# Nanobody variants against a bacterial PilZ domain protein

The target, a bacterial protein containing a Type IV pilus assembly PilZ domain: MDEKRGSVRWNIILPIRYMGFAKHNEGYARTKDLSTTGACVETVEKHEPGDKLNVMFEFPDVEGTVCVESEVIWQKHSQGFQEEYNYLTGLAFRRIRDCHKQCILDYVIDHHPQQLRERWWQGV

The starting nanobody, numbered sequentially along its chain: QVQLVETGGGLVQPGGSLRLSCTASGFSLSDYTMTWYRQAPGKQRELVAVISKKANFINYTDSVRGRFTISRDNTKNMVYLQMNSLKPEDTAVYYCNVMVTDSWGQGTQVTVSS

Modelled complex:
Amino acid sequence: MDEKRGSVRWNIILPIRYMGFAKHNEGYARTKDLSTTGACVETVEKHEPGDKLNVMFEFPDVEGTVCVESEVIWQKHSQGFQEEYNYLTGLAFRRIRDCHKQCILDYVIDHHPQQLRERWWQGV
Amino acid sequence: QVQLVETGGGLVQPGGSLRLSCTASGFSLSDYTMTWYRQAPGKQRELVAVISKKANFINYTDSVRGRFTISRDNTKNMVYLQMNSLKPEDTAVYYCNVMVTDSWGQGTQVTVSS
Repeated sequence: MDEKRGSVRWNIILPIRYMGFAKHNEGYARTKDLSTTGACVETVEKHEPGDKLNVMFEFPDVEGTVCVESEVIWQKHSQGFQEEYNYLTGLAFRRIRDCHKQCILDYVIDHHPQQLRERWWQGV
Repeated sequence: QVQLVETGGGLVQPGGSLRLSCTASGFSLSDYTMTWYRQAPGKQRELVAVISKKANFINYTDSVRGRFTISRDNTKNMVYLQMNSLKPEDTAVYYCNVMVTDSWGQGTQVTVSS
């Protein structure tokens, strides 16, 4: 499931909610990795490449919801450790404000600084 | 519109020191993590140093650790790179960058030569 995403990715497990653009597709997911341009998430529901999803982050140290417009790039069936999360879903963030990119980075700085030291220098 | 300006480069002998400065027009640097990159002739641009917006996270590439110091003065909208014990391999164009916006300046040349 190794996919190039163009920017540094951190192994961050963070619960999120999402909503589909065109219909009442809403659900829960959690990240497996996260960058400022995308994420790999575990989802309950099946999604198709090209699907548009609004992803909503609730960072513990940030007031308010960070809302990101994303697109499903790939999905595969996953035999995860928990039955309700049956799919790995690759997301590209198509519209994310710079202040929200900084919120992601702030979370990594505050909660996962060792990963930032290790991975900041590995990816370009 | 964001404009980043680097200053402070020049020609210096091995073992010398330089202080680079970076500022922006059109927005406040205090809200962002800031980085210094460098690019030597014929090489890819490489990350040199990073400082978080609160300066509570600072890191350096191994080749400059202990010799270079990144700092910021948010009241002056400035980020600095103090370069001590300079070596010929530090010769490069140095750029400051706002990490999350991918905003770049024109760079300032540093040449370390006897």

All structures and binding outcomes here are computed predictions, with no experimental measurement behind them.

Design 1. The binder swaps D31→T, F57→Y and T101→Q rank far lower than the start, which remains the running best. In the start, F57 of CDR2 lies against the target's L116, R117 and W120, T101 of CDR3 meets target D98, and D31 of CDR1 grazes target Q102. The variant has no reliable placement on the target. Tyrosine's added hydroxyl may suit the largely nonpolar patch poorly, but any of the swaps could be responsible.

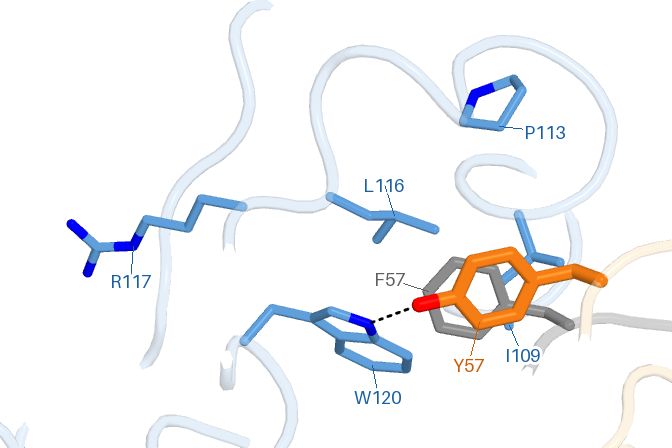
F57→Y is shown with target I109, P113, L116, R117 and W120, with the old side chain gray, the new one orange and target residues blue. Here and below, any dashes link polar atoms that lie close in one sampled model; the text follows the consensus of the predictions, so the two can differ.

Design 2. With Y32→S and F57→W, the nanobody is predicted to bind much worse. Binder Y32 only brushes target D98 and Q102, whereas F57 is closely packed. Tryptophan keeps that position aromatic but may be too bulky, although no trustworthy pose emerges to confirm this.

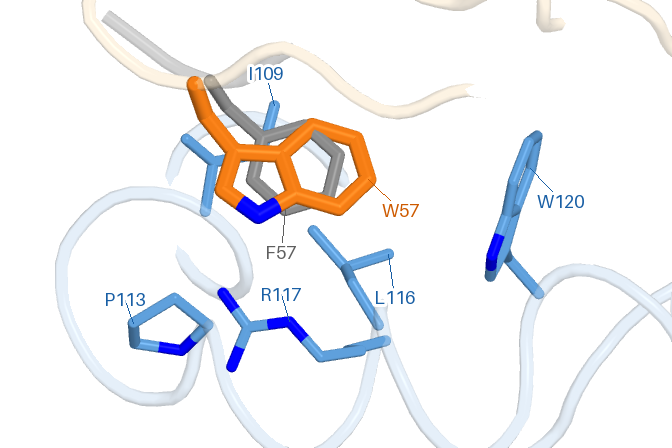
F57→W appears beside target L116, R117 and W120.

Design 3. D31→G, Y32→N and V100→I together rank lower. Binder V100 rests on target K101 and Q102, and the larger isoleucine also reaches D98 and L105. Binder positions 31 and 32 still skim target Q102, but the neighboring T33 loses its backbone hydrogen bond to that residue. The extra packing may not make up for the lost bond.

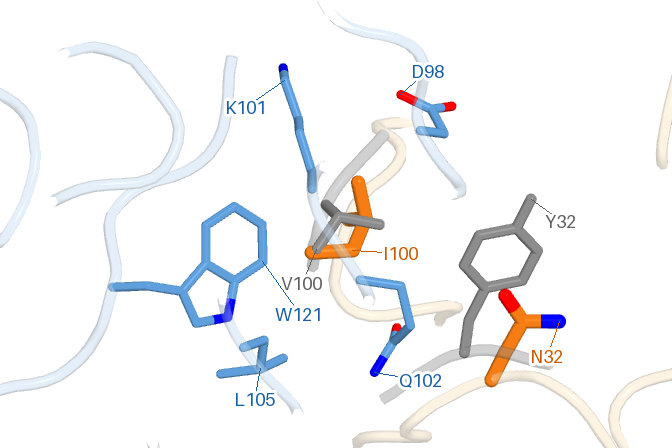
V100→I and Y32→N are drawn with target D98, K101, Q102 and L105.

Design 4. Pairing T33→I with T101→G ranks far lower. Binder T33 makes two hydrogen bonds to target Q102, one involving backbone, and leans on target L105. Isoleucine is branched like threonine but has no hydroxyl, while glycine removes the side chain next to target D98. Either loss could explain why the variant finds no convincing pose.

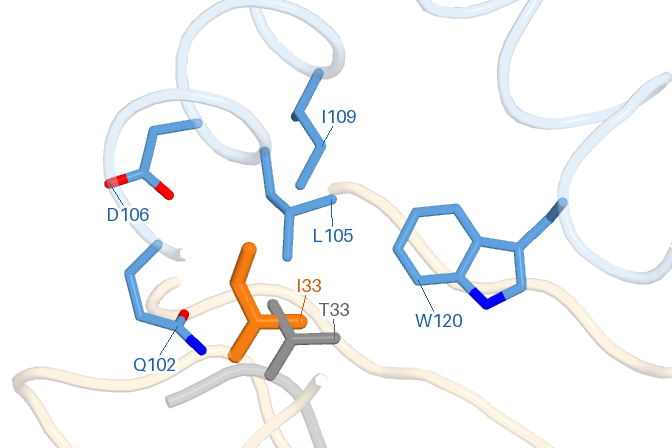
T33→I is shown among target Q102, L105 and D106.

Design 5. Predicted binding is much worse after Y32→A, F57→V and I58→K, and the new contacts cannot be established. Valine offers less surface than the F57 ring. Binder I58 forms a backbone hydrogen bond to target R117, so lysine there could also bring two positive charges close together.

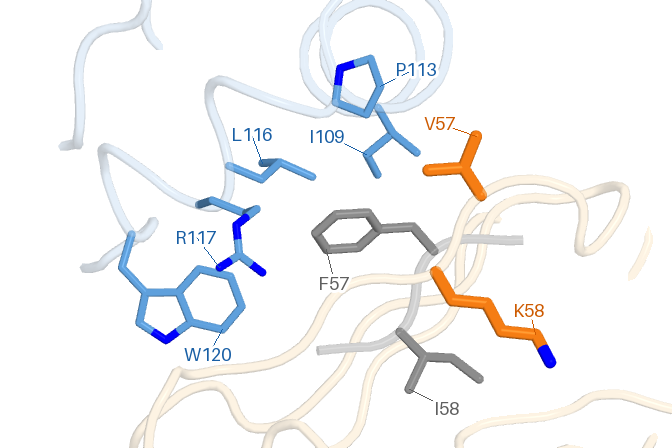
F57→V and I58→K appear with target L116, R117 and W120.

Design 6. The combination K53→I, I58→T and V100→G ranks far below the running best. Binder K53 forms a salt bridge with target D106, which isoleucine cannot do, and glycine gives up the valine side chain lying against target K101 and Q102. Both are plausible costs, though the variant's position on the target is uncertain.

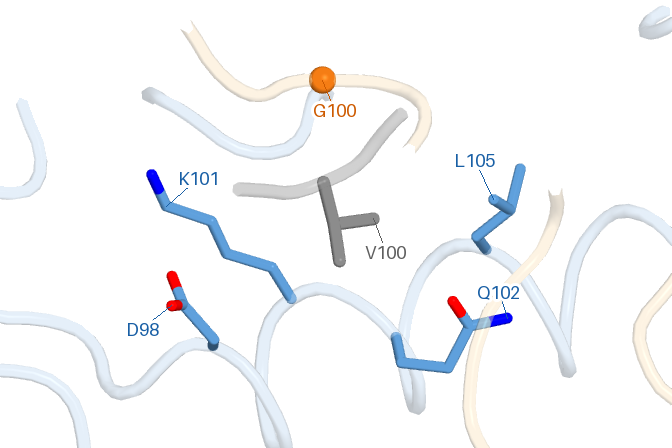
V100→G is laid onto the earlier design's pose, beside target D98, K101, Q102 and L105.

Design 7. N56→Y and I58→L, both in CDR2, are predicted to bind much worse. Binder N56 lightly touches target I109 and D110, while tyrosine holds no lasting contact. At position 58, the backbone hydrogen bond to target R117 fades to a glancing touch. Leucine has the same backbone atoms as isoleucine, so the loss suggests a shift in how the loop sits.

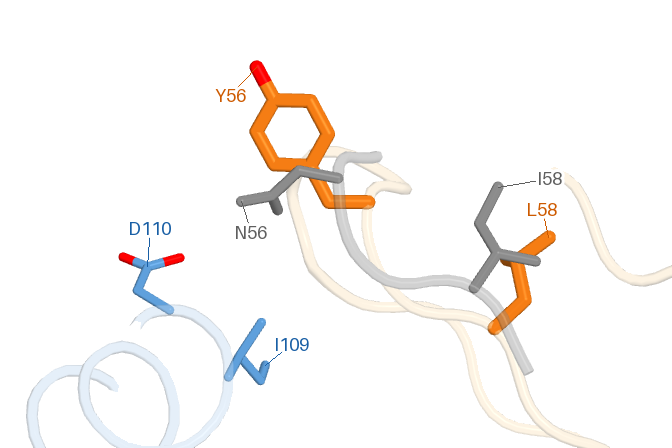
N56→Y and I58→L are drawn with target I109 and D110.

Design 8. A design carrying V50→T and N56→G ranks far lower and has no dependable pose. Binder V50 sits against target W120. Threonine is about the same size but would put a hydroxyl by that ring, and glycine at the peripheral position 56 may loosen CDR2.

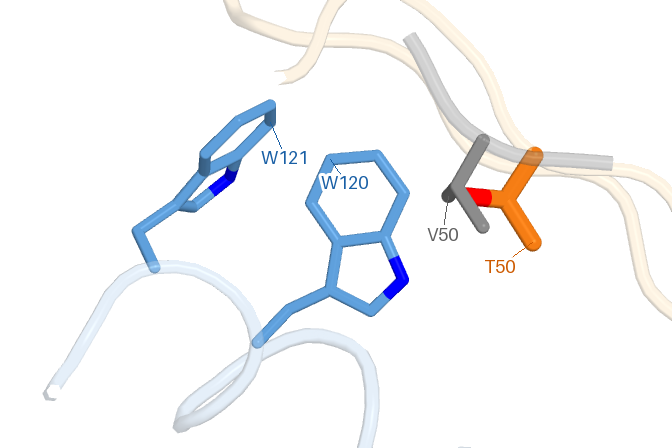
V50→T is shown next to target W120 and W121.

Design 9. T33→N, F57→N and V100→E make predicted binding much worse. The original residues all pack against the target, at L105, at the patch around L116, and at K101 and Q102 respectively. Their replacements are more polar and probably costlier to bury. Glutamate could in principle pair with target K101, but no credible pose supports that.

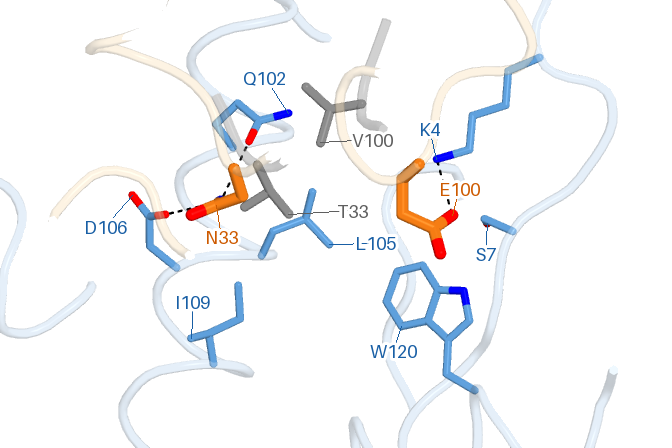
V100→E and T33→N appear with target residues including K4, S7, Q102 and L105.

Design 10. Three adjacent CDR1 swaps, D31→Q, Y32→T and T33→V, rank far lower, with the complex left unresolved. Valine closely copies threonine's shape but cannot make a side-chain hydrogen bond to target Q102. This points to a role for the T33 hydroxyl, though the two neighboring swaps may contribute.

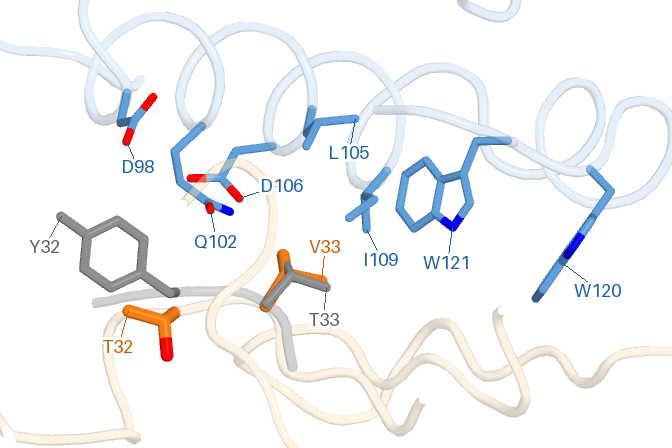
T33→V and Y32→T are drawn near target D98, Q102 and L105.

Design 11. The nanobody with F57→E, N59→L and T101→N is predicted to bind much worse and cannot be placed with confidence. Binder N59 lies against target W121, where leucine seems chemically reasonable, and asparagine keeps the position by target D98 polar. Trading the packed F57 ring for a charge is the likeliest liability.

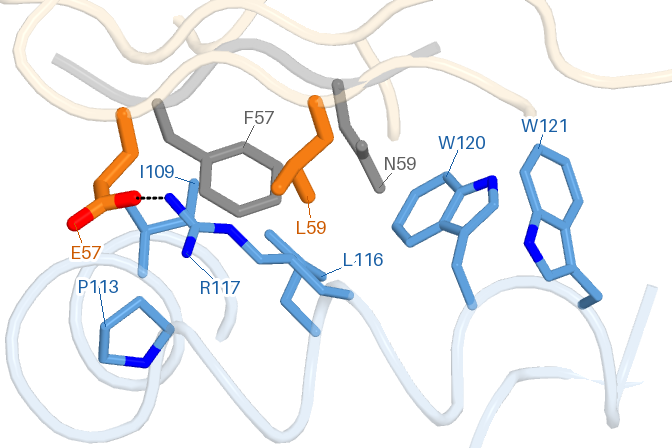
F57→E and N59→L are shown with target L116, R117, W120 and W121.

Design 12. T33→I, this time with K53→T, ranks far lower. The swaps remove both the hydroxyl facing target Q102 and the positive charge paired with target D106. No reliable pose results, which is consistent with these polar contacts helping to position the binder.

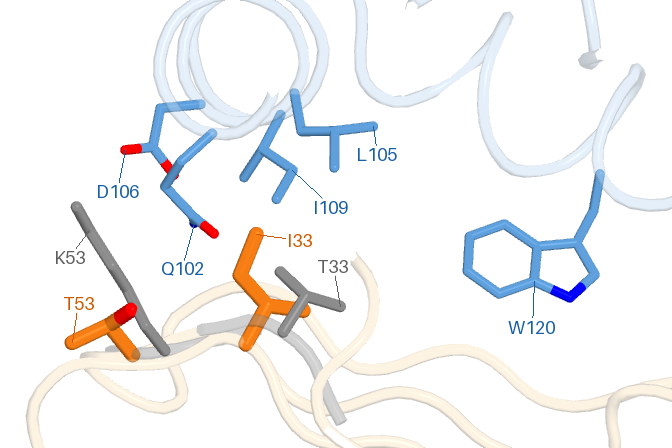
T33→I and K53→T appear beside target Q102, L105 and D106.

Design 13. Y32→L, F57→S and N59→D rank far below the start, still the running best. Serine is too small to cover what F57 covers, and aspartate would set a charge against target W121. Both explanations are inferred from the old contacts, since the new ones are uncertain.

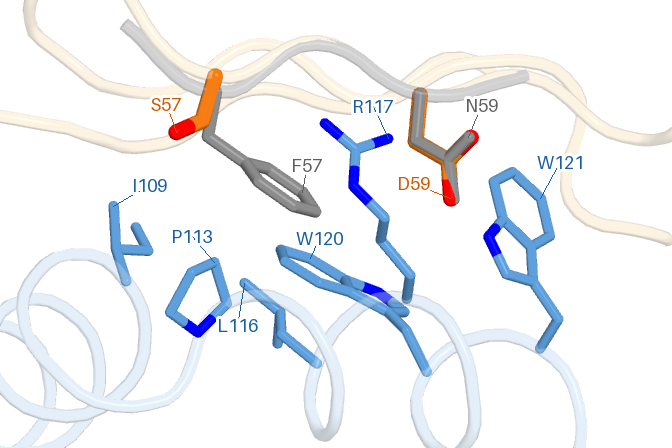
F57→S and N59→D are laid onto the earlier design's pose, with target L116, R117, W120 and W121.

Design 14. With N59→M and T101→K, the design ranks higher and becomes the running best, so both swaps carry forward. Where binder T101 simply rests against target D98, lysine forms a salt bridge. Methionine exchanges asparagine's contact with target W121 for packing on R117 and W120, and binder F57 gains a contact with target P113. Charge pairing and a flexible nonpolar side chain may both help, but their shares cannot be separated.

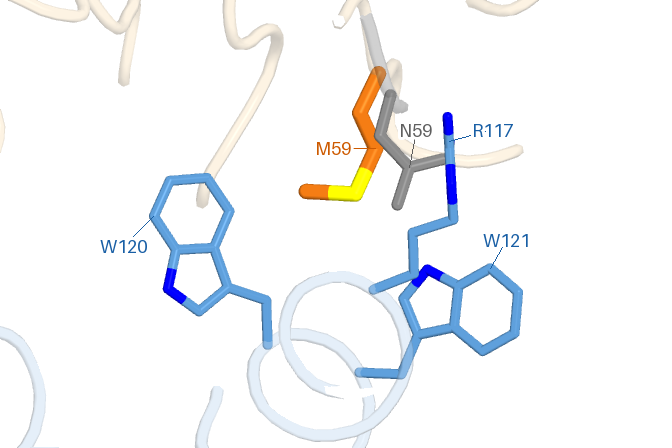
N59→M is drawn with target R117, W120 and W121.

Design 15. F57→V, I58→M and M59→Y are predicted to bind worse than design 14. There, binder F57 spans target I109, P113, L116 and R117, whereas valine reaches only I109. Tyrosine at 59 keeps target R117 but loses W120, and position 58 loses its faint touch on R117. The shrunken packing surface probably accounts for the drop.

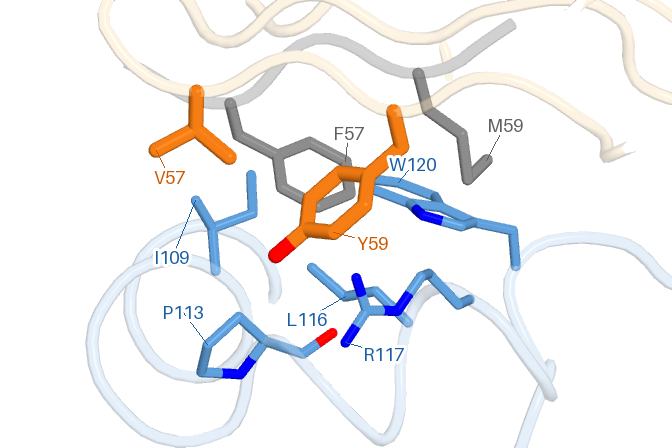
M59→Y and F57→V are shown with target I109, P113, L116, R117 and W120.

Design 16. V50→A, K101→R and D102→L rank higher than design 14, and all three enter the running best. Arginine keeps the salt bridge to target D98 and also packs against it, while alanine still meets target W120. Binder D102 has a salt bridge with target R5, yet leucine makes no stable contact, so its own contacts do not explain the gain. Elsewhere, binder M99 picks up target V124 and binder V100 picks up target L105, suggesting that CDR3 settles more snugly.

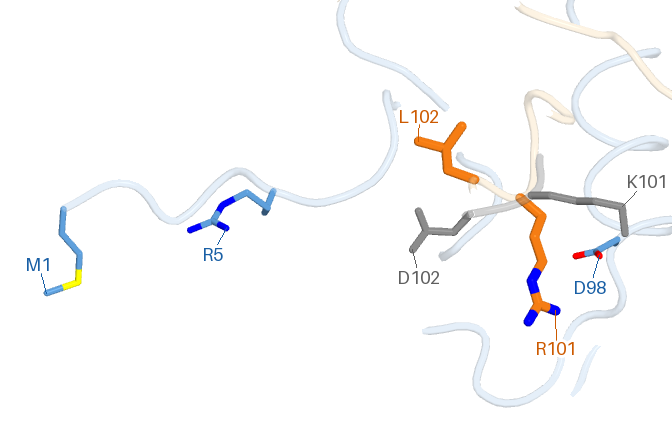
K101→R and D102→L appear with target M1, R5 and D98.

Design 17. T33→G, V100→F and R101→N rank far lower than design 16 and yield no trustworthy pose. Glycine removes the side chain that engages target Q102 and L105, and asparagine cannot form the salt bridge to target D98. Phenylalanine may also crowd the space valine occupies by target K101 and L105.

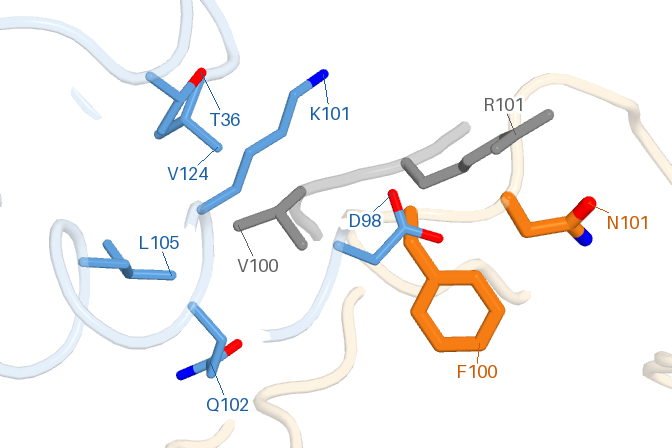
V100→F and R101→N are laid onto the earlier design's pose, near target D98, K101, Q102 and L105.

The best overall is design 16: QVQLVETGGGLVQPGGSLRLSCTASGFSLSDYTMTWYRQAPGKQRELVAAISKKANFIMYTDSVRGRFTISRDNTKNMVYLQMNSLKPEDTAVYYCNVMVRLSWGQGTQVTVSS

It differs from the start by V50→A, N59→M, T101→R and D102→L and is predicted to bind better, with moderate confidence in the modelled interface.

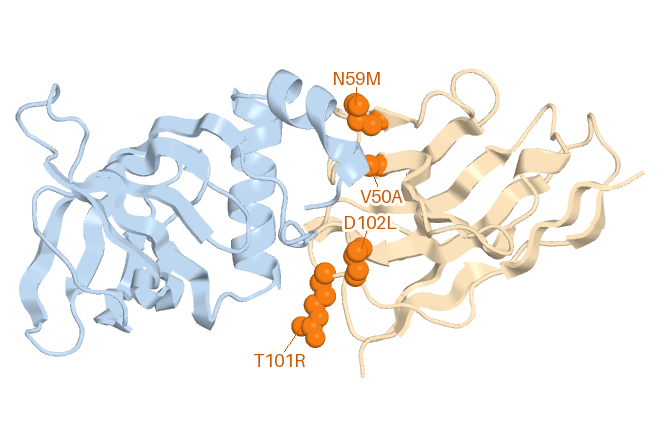
The whole final complex has the target in pale blue, the binder in pale orange and the side chains that differ from the start as orange spheres.

The predictions favor a binder that combines polar pairing with nonpolar packing across this mostly helical site. Because every design changes several residues, the preference at any one position is an inference. On the polar side, they favor arginine or lysine at binder position 101 opposite target D98, lysine at 53 opposite target D106, and threonine at 33 to hydrogen-bond with target Q102.

For packing, they favor phenylalanine at binder position 57 across target I109, P113, L116 and R117, and methionine at 59 against target R117 and W120. A small nonpolar residue at 50 also meets target W120, as does the binder's framework L47, which extends to W121. Binder M99 and V100 cover target L105. Alternatives to L47 and M99 are untested, and the salt bridge from binder position 102 appears dispensable.

The predictions argue against removing the hydroxyl at 33, neutralizing 53 or 101, resizing or charging V100, and disturbing the CDR2 loop around I58. They also disfavor replacing F57: every design that does so ranks lower, even when the replacement is another aromatic.